# Mutating a minibinder against a plant kinase-domain protein

The starting design, an 85-residue minibinder, lays its second and third helices against a largely helical target, a serine-threonine/tyrosine-protein kinase catalytic domain-containing protein from rosids.

Target sequence: MQVTEKCDVFSFGVLALELISGAYPGEFLSNLSIVTAESIPLNNVLDQRLSPPPPEVVNKLVLILKLAVSCLDNNPKSRPTMHTVSQLVFDL

Starting design: QDFSGFSEKSIKKIIKEAKKEAKSLGIKDSKERKEFIFDRYVSYRFKEKVKIFKENPIKNYESLYEVFVEVFKESHKIAEKLVNQ

Computed backbone of the complex, before any changes:
């Protein structure tokens, strides 16, 4: 039961990365066990079709990336709920 | 042009299908069932926004961030209505 709720959170994480990068993040997902929020090279993830973001937007994107990575945690118990995610995005 | 994801009829359909899925998964706790339905609704709405964004990419990351905020604001309002009924 708890795993079902956290599967929806995982799907959100995938979609969030796809939205930010402009493409399905298959290679990133294959390497989840060795990737942390601190190790994400933002320049390699950002959609190259978009203009470079201003500094205040960079900070917001980094926070969203950190949330997405936490939603993709291999341990479902470590994943936030969507209510927690929505609150954190709201406070940005 | 009909934005079916925003109509009362479309919302009711999504929630009805989420309730059916919760029942088939054996989710009986009222609070757990409501959170399951909320998560299904948010996931559906976000998927719609991703699809629209891919078809009509916005030209800066400020607008991209606002997509996240818009989806969660809308979903939060709907969840509050569902909980307080």
């Amino acid at each position: 039961m708890q795993v079902t709720e956290k599967c929806d959170v995982f799907s959100f994480g995938v979609l969030a990365l796809e939205l930010i990068s402009g493409a399905y993040p298959g290679e990133f997902l294959s390497n989840l066990s060795i990737v942390t929020a601190e190790s994400i090279p933002l320049n390699n993830v950002l959609d190259q079709r978009l203009s470079p973001p201003p500094p205040e937007v960079v900070n917001k994107l980094v926070l969203i990336l950190k949330l997405a990575v936490s939603c993709l945690d291999n341990n479902p118990k470590s994943r936030p709920t969507m209510h927690t995610v929505s609150q954190l995005v709201f406070d940005l | 042009q009909d934005f079916s994801g925003f109509s009362e009829k479309s919302i009711k359909k999504i929630i009805k299908e989420a309730k059916k899925e919760a029942k088939s998964l054996g989710i009986k706790d009222s609070k757990e069932r409501k959170e399951f339905i909320f998560d299904r609704y948010v996931s559906y709405r976000f998927k719609e926004k991703v699809k629209i964004f891919k078809e009509n990419p916005i030209k800066n990351y400020e607008s991209l961030y606002e997509v996240f905020v818009e989806v969660f604001k809308e979903s939060h309002k709907i969840a509050e209505k569902l909980v307080n009924q």

Binder helix 2 runs past target D8, L15, L19 and M82, while helix 3 covers a mostly hydrophobic stretch including target L50, I64, V89 and F90. All structures and binding effects here are computed, not measured in a laboratory. Each round mutates the best design so far and is compared with it.

## Round 1: F38S

Binder F38, in helix 2, rests on target M82 and H83. Does F38S damage binding?

Prediction: It does; binding suffers, and the mutation is dropped. The model cannot place the binder reliably, perhaps because serine is too small and polar to cover the methionine.

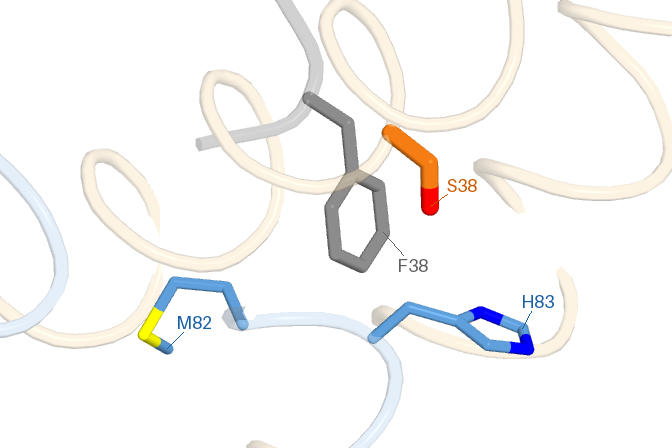
F38S beside target M82 and H83, with the old side chain gray, the new one orange and target residues blue. Each close-up shows one of several predicted models, with close polar atoms joined by dashes; a bond that most other predictions lack is treated as absent in the text.

## Round 2: K54R

Binder K54, in helix 2, forms a salt bridge with target E18. Does K54R raise, lower or preserve binding?

Prediction: It roughly preserves it, so lysine stays. Arginine makes the same bridge, suggesting that either positive side chain serves.

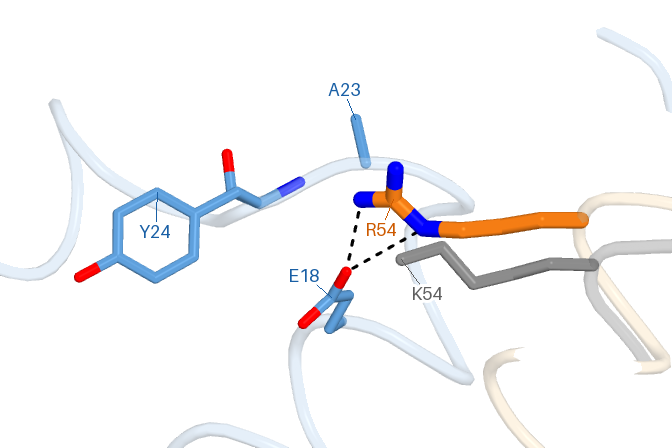
K54R with target E18, A23 and Y24.

## Round 3: L25M+E62L+F68H

Binder L25, in helix 1, grazes target M1 and T4. In helix 3, E62 touches target V57, and F68 sits against target A16, L19, I20 and I64. With L25M+E62L+F68H, would the complex be more or less stable?

Prediction: Less stable, and the set is discarded. No dependable arrangement emerges. Polar histidine on a hydrophobic patch is a plausible cause, though not tested alone.

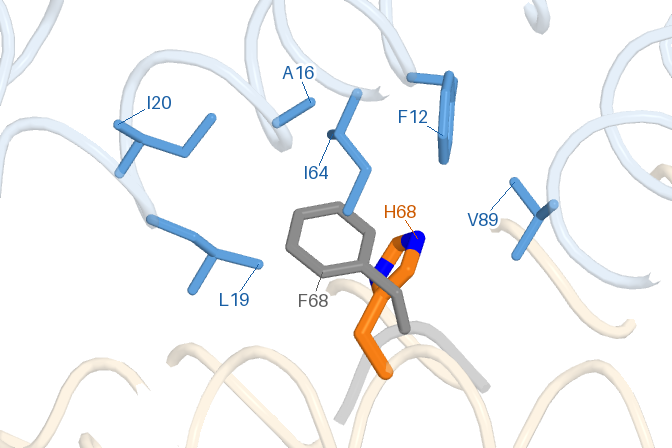
F68H among target F12, A16, L19, I20 and I64.

## Round 4: Y61F

Binder Y61, in helix 3, lies against target L46, L50, P53 and L61 and hydrogen-bonds to the backbone of target D47. Does Y61F make this a weaker binder?

Prediction: No, a much stronger one, and it becomes the best design so far. Phenylalanine gives up the hydrogen bond but keeps the packing and still touches target D47. This leucine-rich pocket probably prefers a ring with no hydroxyl to strip of water.

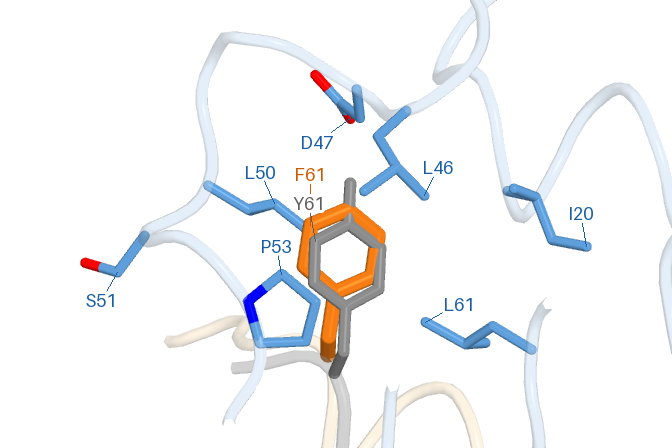
Y61F with target L46, D47, L50, P53 and L61.

## Round 5: E35R+L64N+V67Y

Binder E35, in helix 2, now hydrogen-bonds to target T81 and touches target H83. In helix 3, L64 and V67 meet target L19, and L64 also reaches target I20. Does E35R+L64N+V67Y harm binding?

Prediction: It does, severely, and none is kept. The binder's position becomes uncertain. Charge reversal, a polar amide against hydrophobic residues or added bulk could each contribute.

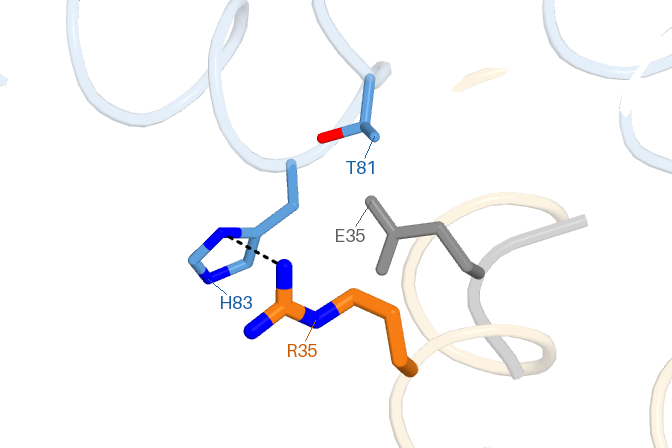
E35R near target T81 and H83.

## Round 6: F38L+F61I+L64V

Binder F38 covers target M82, H83 and S86, F61 fills the pocket around target L50, and L64 contacts target L19 and I20. Does F38L+F61I+L64V raise, lower or preserve binding?

Prediction: It lowers it sharply, and the set is rejected. No convincing complex forms. Every replacement is hydrophobic but smaller, so size and shape seem to matter too.

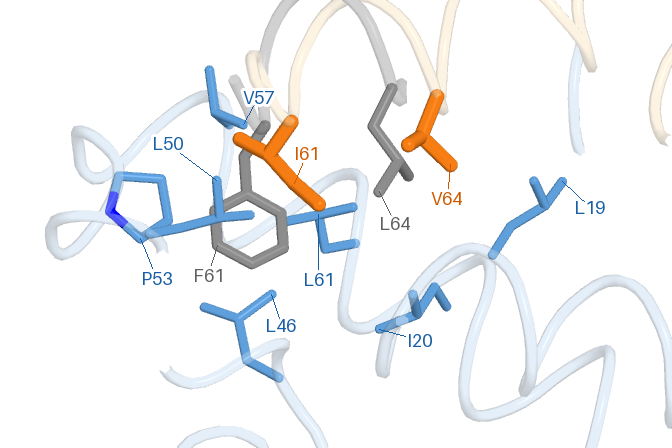
F61I and L64V with target L19, I20, L46, L50 and L61.

## Round 7: E35D+F38M+F68L

Binder E35 bonds to target T81, F38 leans on target M82, and F68 spans target F12, A16, L19 and I64. If E35D+F38M+F68L went in, would the complex be more or less stable?

Prediction: Far less stable, so these are dropped. The model finds no trustworthy docking. Losing two aromatic rings may leave gaps, although the shorter acid could share the blame.

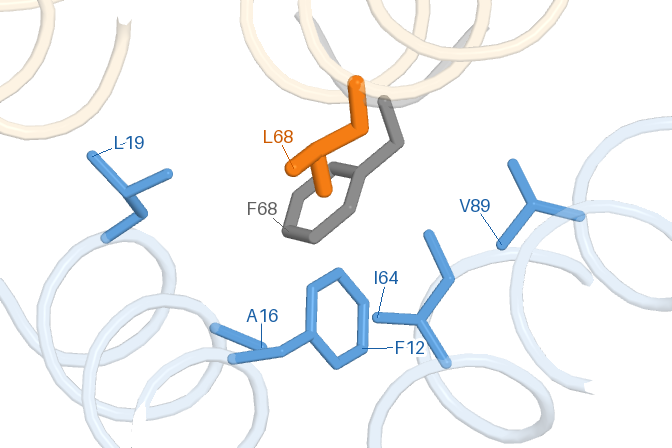
F68L with target F12, A16, L19 and I64.

## Round 8: F72Y

Binder F72, in helix 3, nestles among target F12, M82, V85, S86 and V89. Does F72Y make this a weaker binder?

Prediction: Yes, much weaker, and phenylalanine stays. The binding geometry is left unresolved. In this design, the mostly nonpolar site apparently accommodates a hydroxyl poorly.

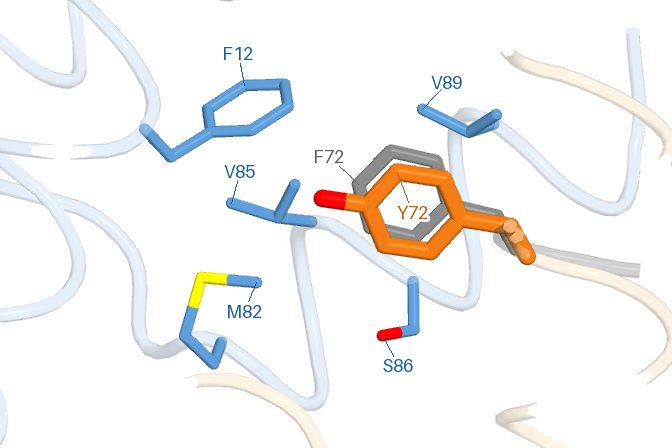
F72Y among target F12, M82, V85, S86 and V89.

## Round 9: D39N+S43I+I58P

In helix 2, binder D39 touches target E5 and M82, hydrogen-bonding to the latter's backbone, and S43 touches target D8. Binder I58, in a loop, has no lasting contact. Does D39N+S43I+I58P damage binding?

Prediction: It doesn't; binding improves greatly, and all three carry forward. Binder I43 reaches target D8, S11, F12, L15 and M82, N39 meets target D8 and M82, and P58 rests on target L50. Binder F53 gains a backbone hydrogen bond to target R49, while K54 loses its salt bridge. Added hydrophobic packing, less charge repulsion and a stiffer loop may all help, but their shares are unknown.

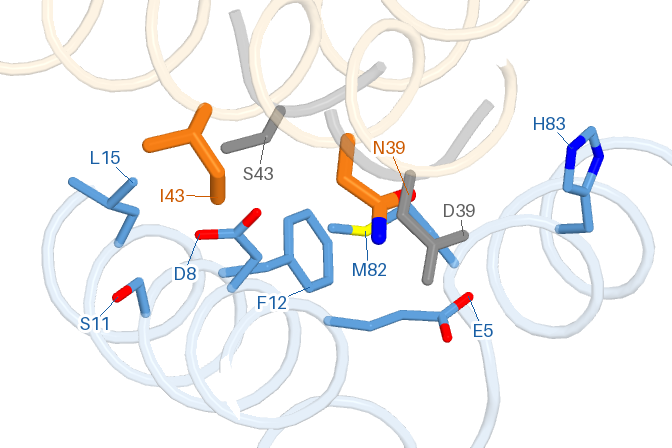
S43I and D39N with target E5, D8, F12, L15 and M82.

## Round 10: F72Y

In the updated design, binder F72 keeps its earlier partners and also touches target F90. Does F72Y now raise, lower or preserve binding?

Prediction: It lowers it greatly and is again rejected. Tyrosine loses target M82, V85 and F90, and binder F38, V42 and I43 also leave target M82. The hydroxyl seems to unsettle the cluster around that methionine.

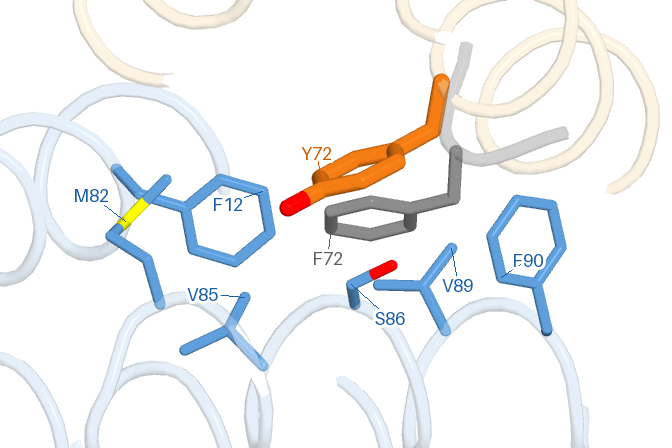
F72Y with target F12, M82, V85, S86, V89 and F90.

## Round 11: N56P+F72Y+L82Y

Binder N56, in a loop, and L82, in helix 3, make no persistent target contact, while F72 sits between target F12 and F90. With N56P+F72Y+L82Y, would the complex be more or less stable?

Prediction: Less stable, and the set is dropped. Binder P56 and Y82 stay clear of the target, while Y72, F38 and I43 lose target M82. The earlier rounds make F72Y the likeliest cause.

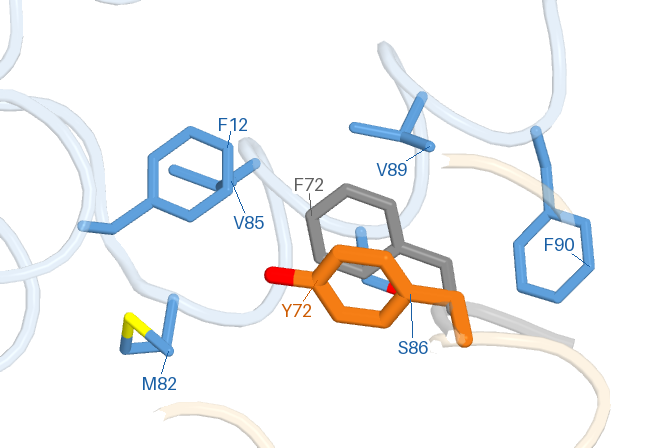
F72Y beside target F12, M82, V89 and F90.

## Round 12: V42L

Binder V42, in helix 2, touches target M82. Does V42L make this a weaker binder?

Prediction: Yes, weaker, so valine stays. Leucine still reaches target M82, but binder F38 and I43 no longer do, suggesting that the larger side chain crowds them out. Binder K54 regains its salt bridge, which apparently does not compensate.

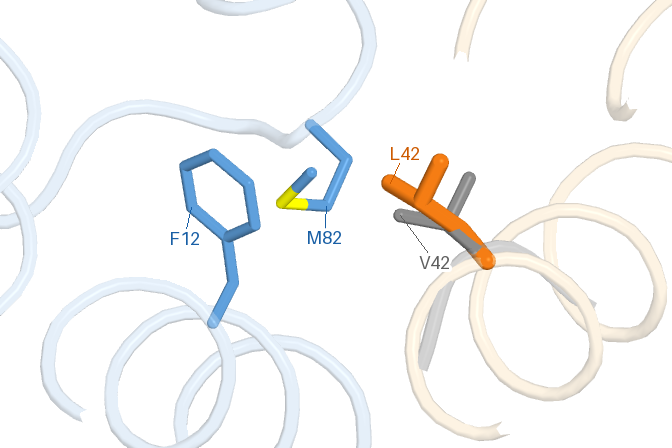
V42L with target F12 and M82.

## Round 13: N60D

Binder N60, in the loop before helix 3, only brushes target L50. Does N60D hurt binding?

Prediction: It doesn't; binding holds about steady, and asparagine stays. Aspartate is just as peripheral, which may explain the tolerance. A new salt bridge between binder E62 and target K60 brings no clear benefit.

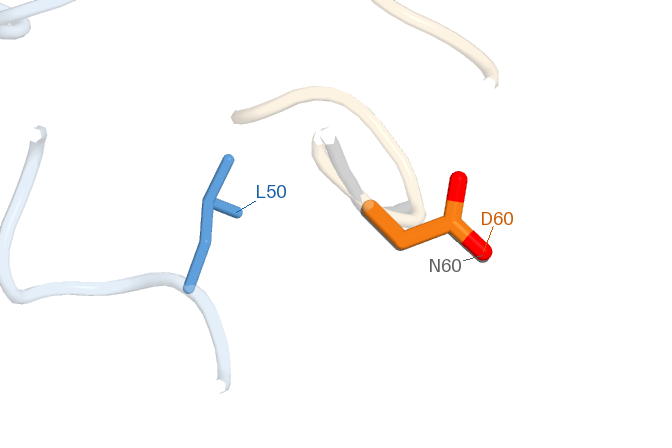
N60D near target L50.

## Round 14: Y65I+F72Y+H76Y

Along helix 3, binder Y65 contacts target K60, I64 and V89, hydrogen-bonding to the V89 backbone. Binder F72 adjoins target F12 and M82, and H76 bonds to target S86 and touches target F90. Does Y65I+F72Y+H76Y raise, lower or preserve binding?

Prediction: It roughly preserves it, and the set is not adopted. Binder I65 trades target V89 for target L61 and L92, Y76 keeps the histidine's contacts, and Y72 loses target F12, M82 and V85. The companion mutations presumably offset F72Y, though the contacts do not show how.

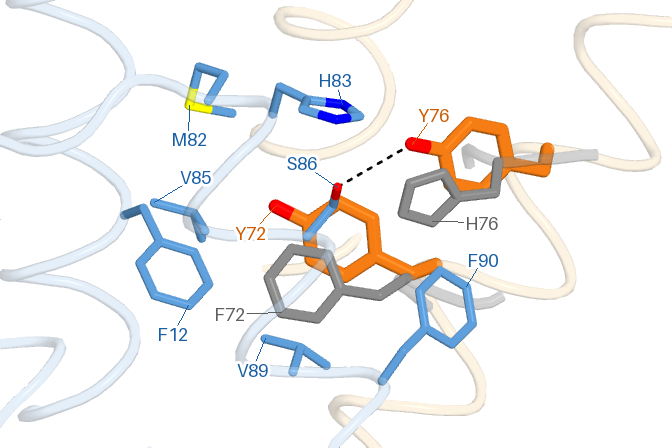
F72Y and H76Y with target F12, M82, S86, V89 and F90.

## Round 15: F36N+Y65W+V69A

Binder F36, in helix 2, skims target T4. In helix 3, Y65 hydrogen-bonds to the backbone of target V89, and V69 presses on target F90. If F36N+Y65W+V69A went in, would the complex be more or less stable?

Prediction: Less stable, and none is retained. Binder N36 has no steady contact, W65 adds target L92 but lacks the hydrogen bond, and A69 hardly reaches target F90. Thinner packing there may contribute, but no mutation is isolated.

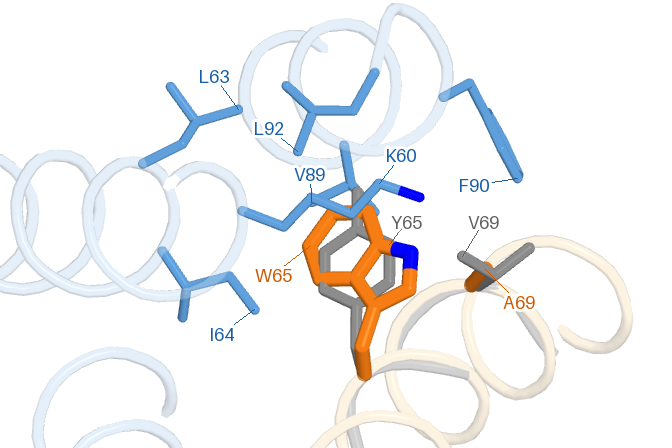
Y65W and V69A with target K60, I64, V89, F90 and L92.

## Round 16: F61V

Binder F61 contacts target L46, D47, L50, P53 and L61. Does F61V make this a weaker binder?

Prediction: Yes, weaker, so the ring stays. Valine gains target V57 but loses target D47, and binder Y65 lets go of target V89. Valine probably underfills the pocket, letting helix 3 shift.

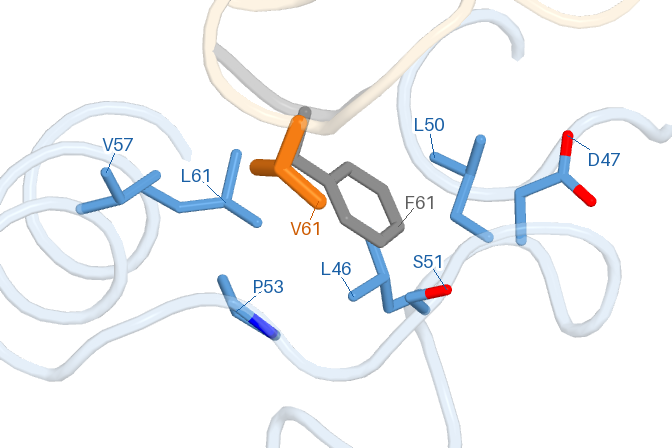
F61V with target L46, D47, L50, P53, V57 and L61.

## Round 17: K54Q

Binder K54 now makes a backbone hydrogen bond with target R49. Does K54Q damage binding?

Prediction: It doesn't; binding is about unchanged, and lysine stays. Glutamine keeps that bond, so the charge seems dispensable here.

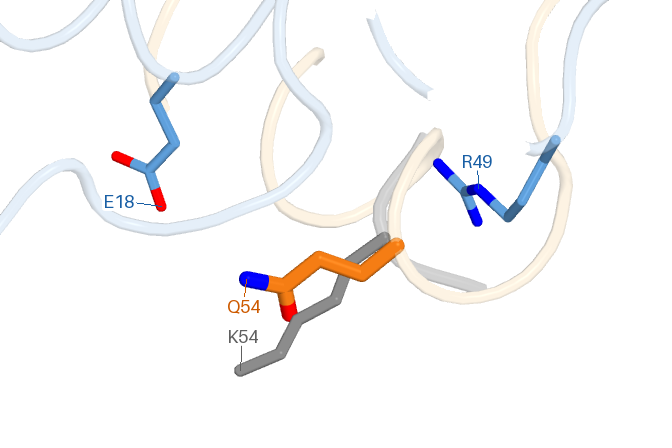
K54Q with target E18 and R49.

## What this target wants

The best design overall carries D39N+S43I+I58P+Y61F. It is predicted to bind far better than the start, with a confidently modelled interface.

Final design: QDFSGFSEKSIKKIIKEAKKEAKSLGIKDSKERKEFIFNRYVIYRFKEKVKIFKENPPKNFESLYEVFVEVFKESHKIAEKLVNQ

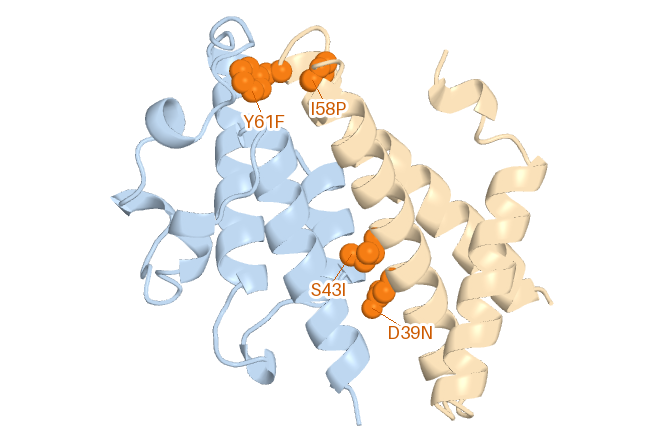
The final complex, with the target pale blue, the binder pale orange and side chains that differ from the start as orange spheres.

The predictions favor closely fitted hydrophobic side chains. At binder position 61, phenylalanine suits the pocket around target L46 and L50 better than tyrosine or valine. Around target M82, they favor binder F38, a compact V42 and F72. Binder L64 and F68, against target L19, look worth keeping, though they were changed only in combinations. Also favored, as a group, are a neutral N39 near target D8, a hydrophobic I43 reaching target F12 and L15, and P58 on target L50.

Binder positions 54 and 60 tolerate the polar swaps tried, and extra salt bridges show no clear predicted benefit. The predictions argue against shrinking the aromatic anchors, crowding target M82, or placing a hydroxyl at binder position 61 or, without offsetting changes, 72.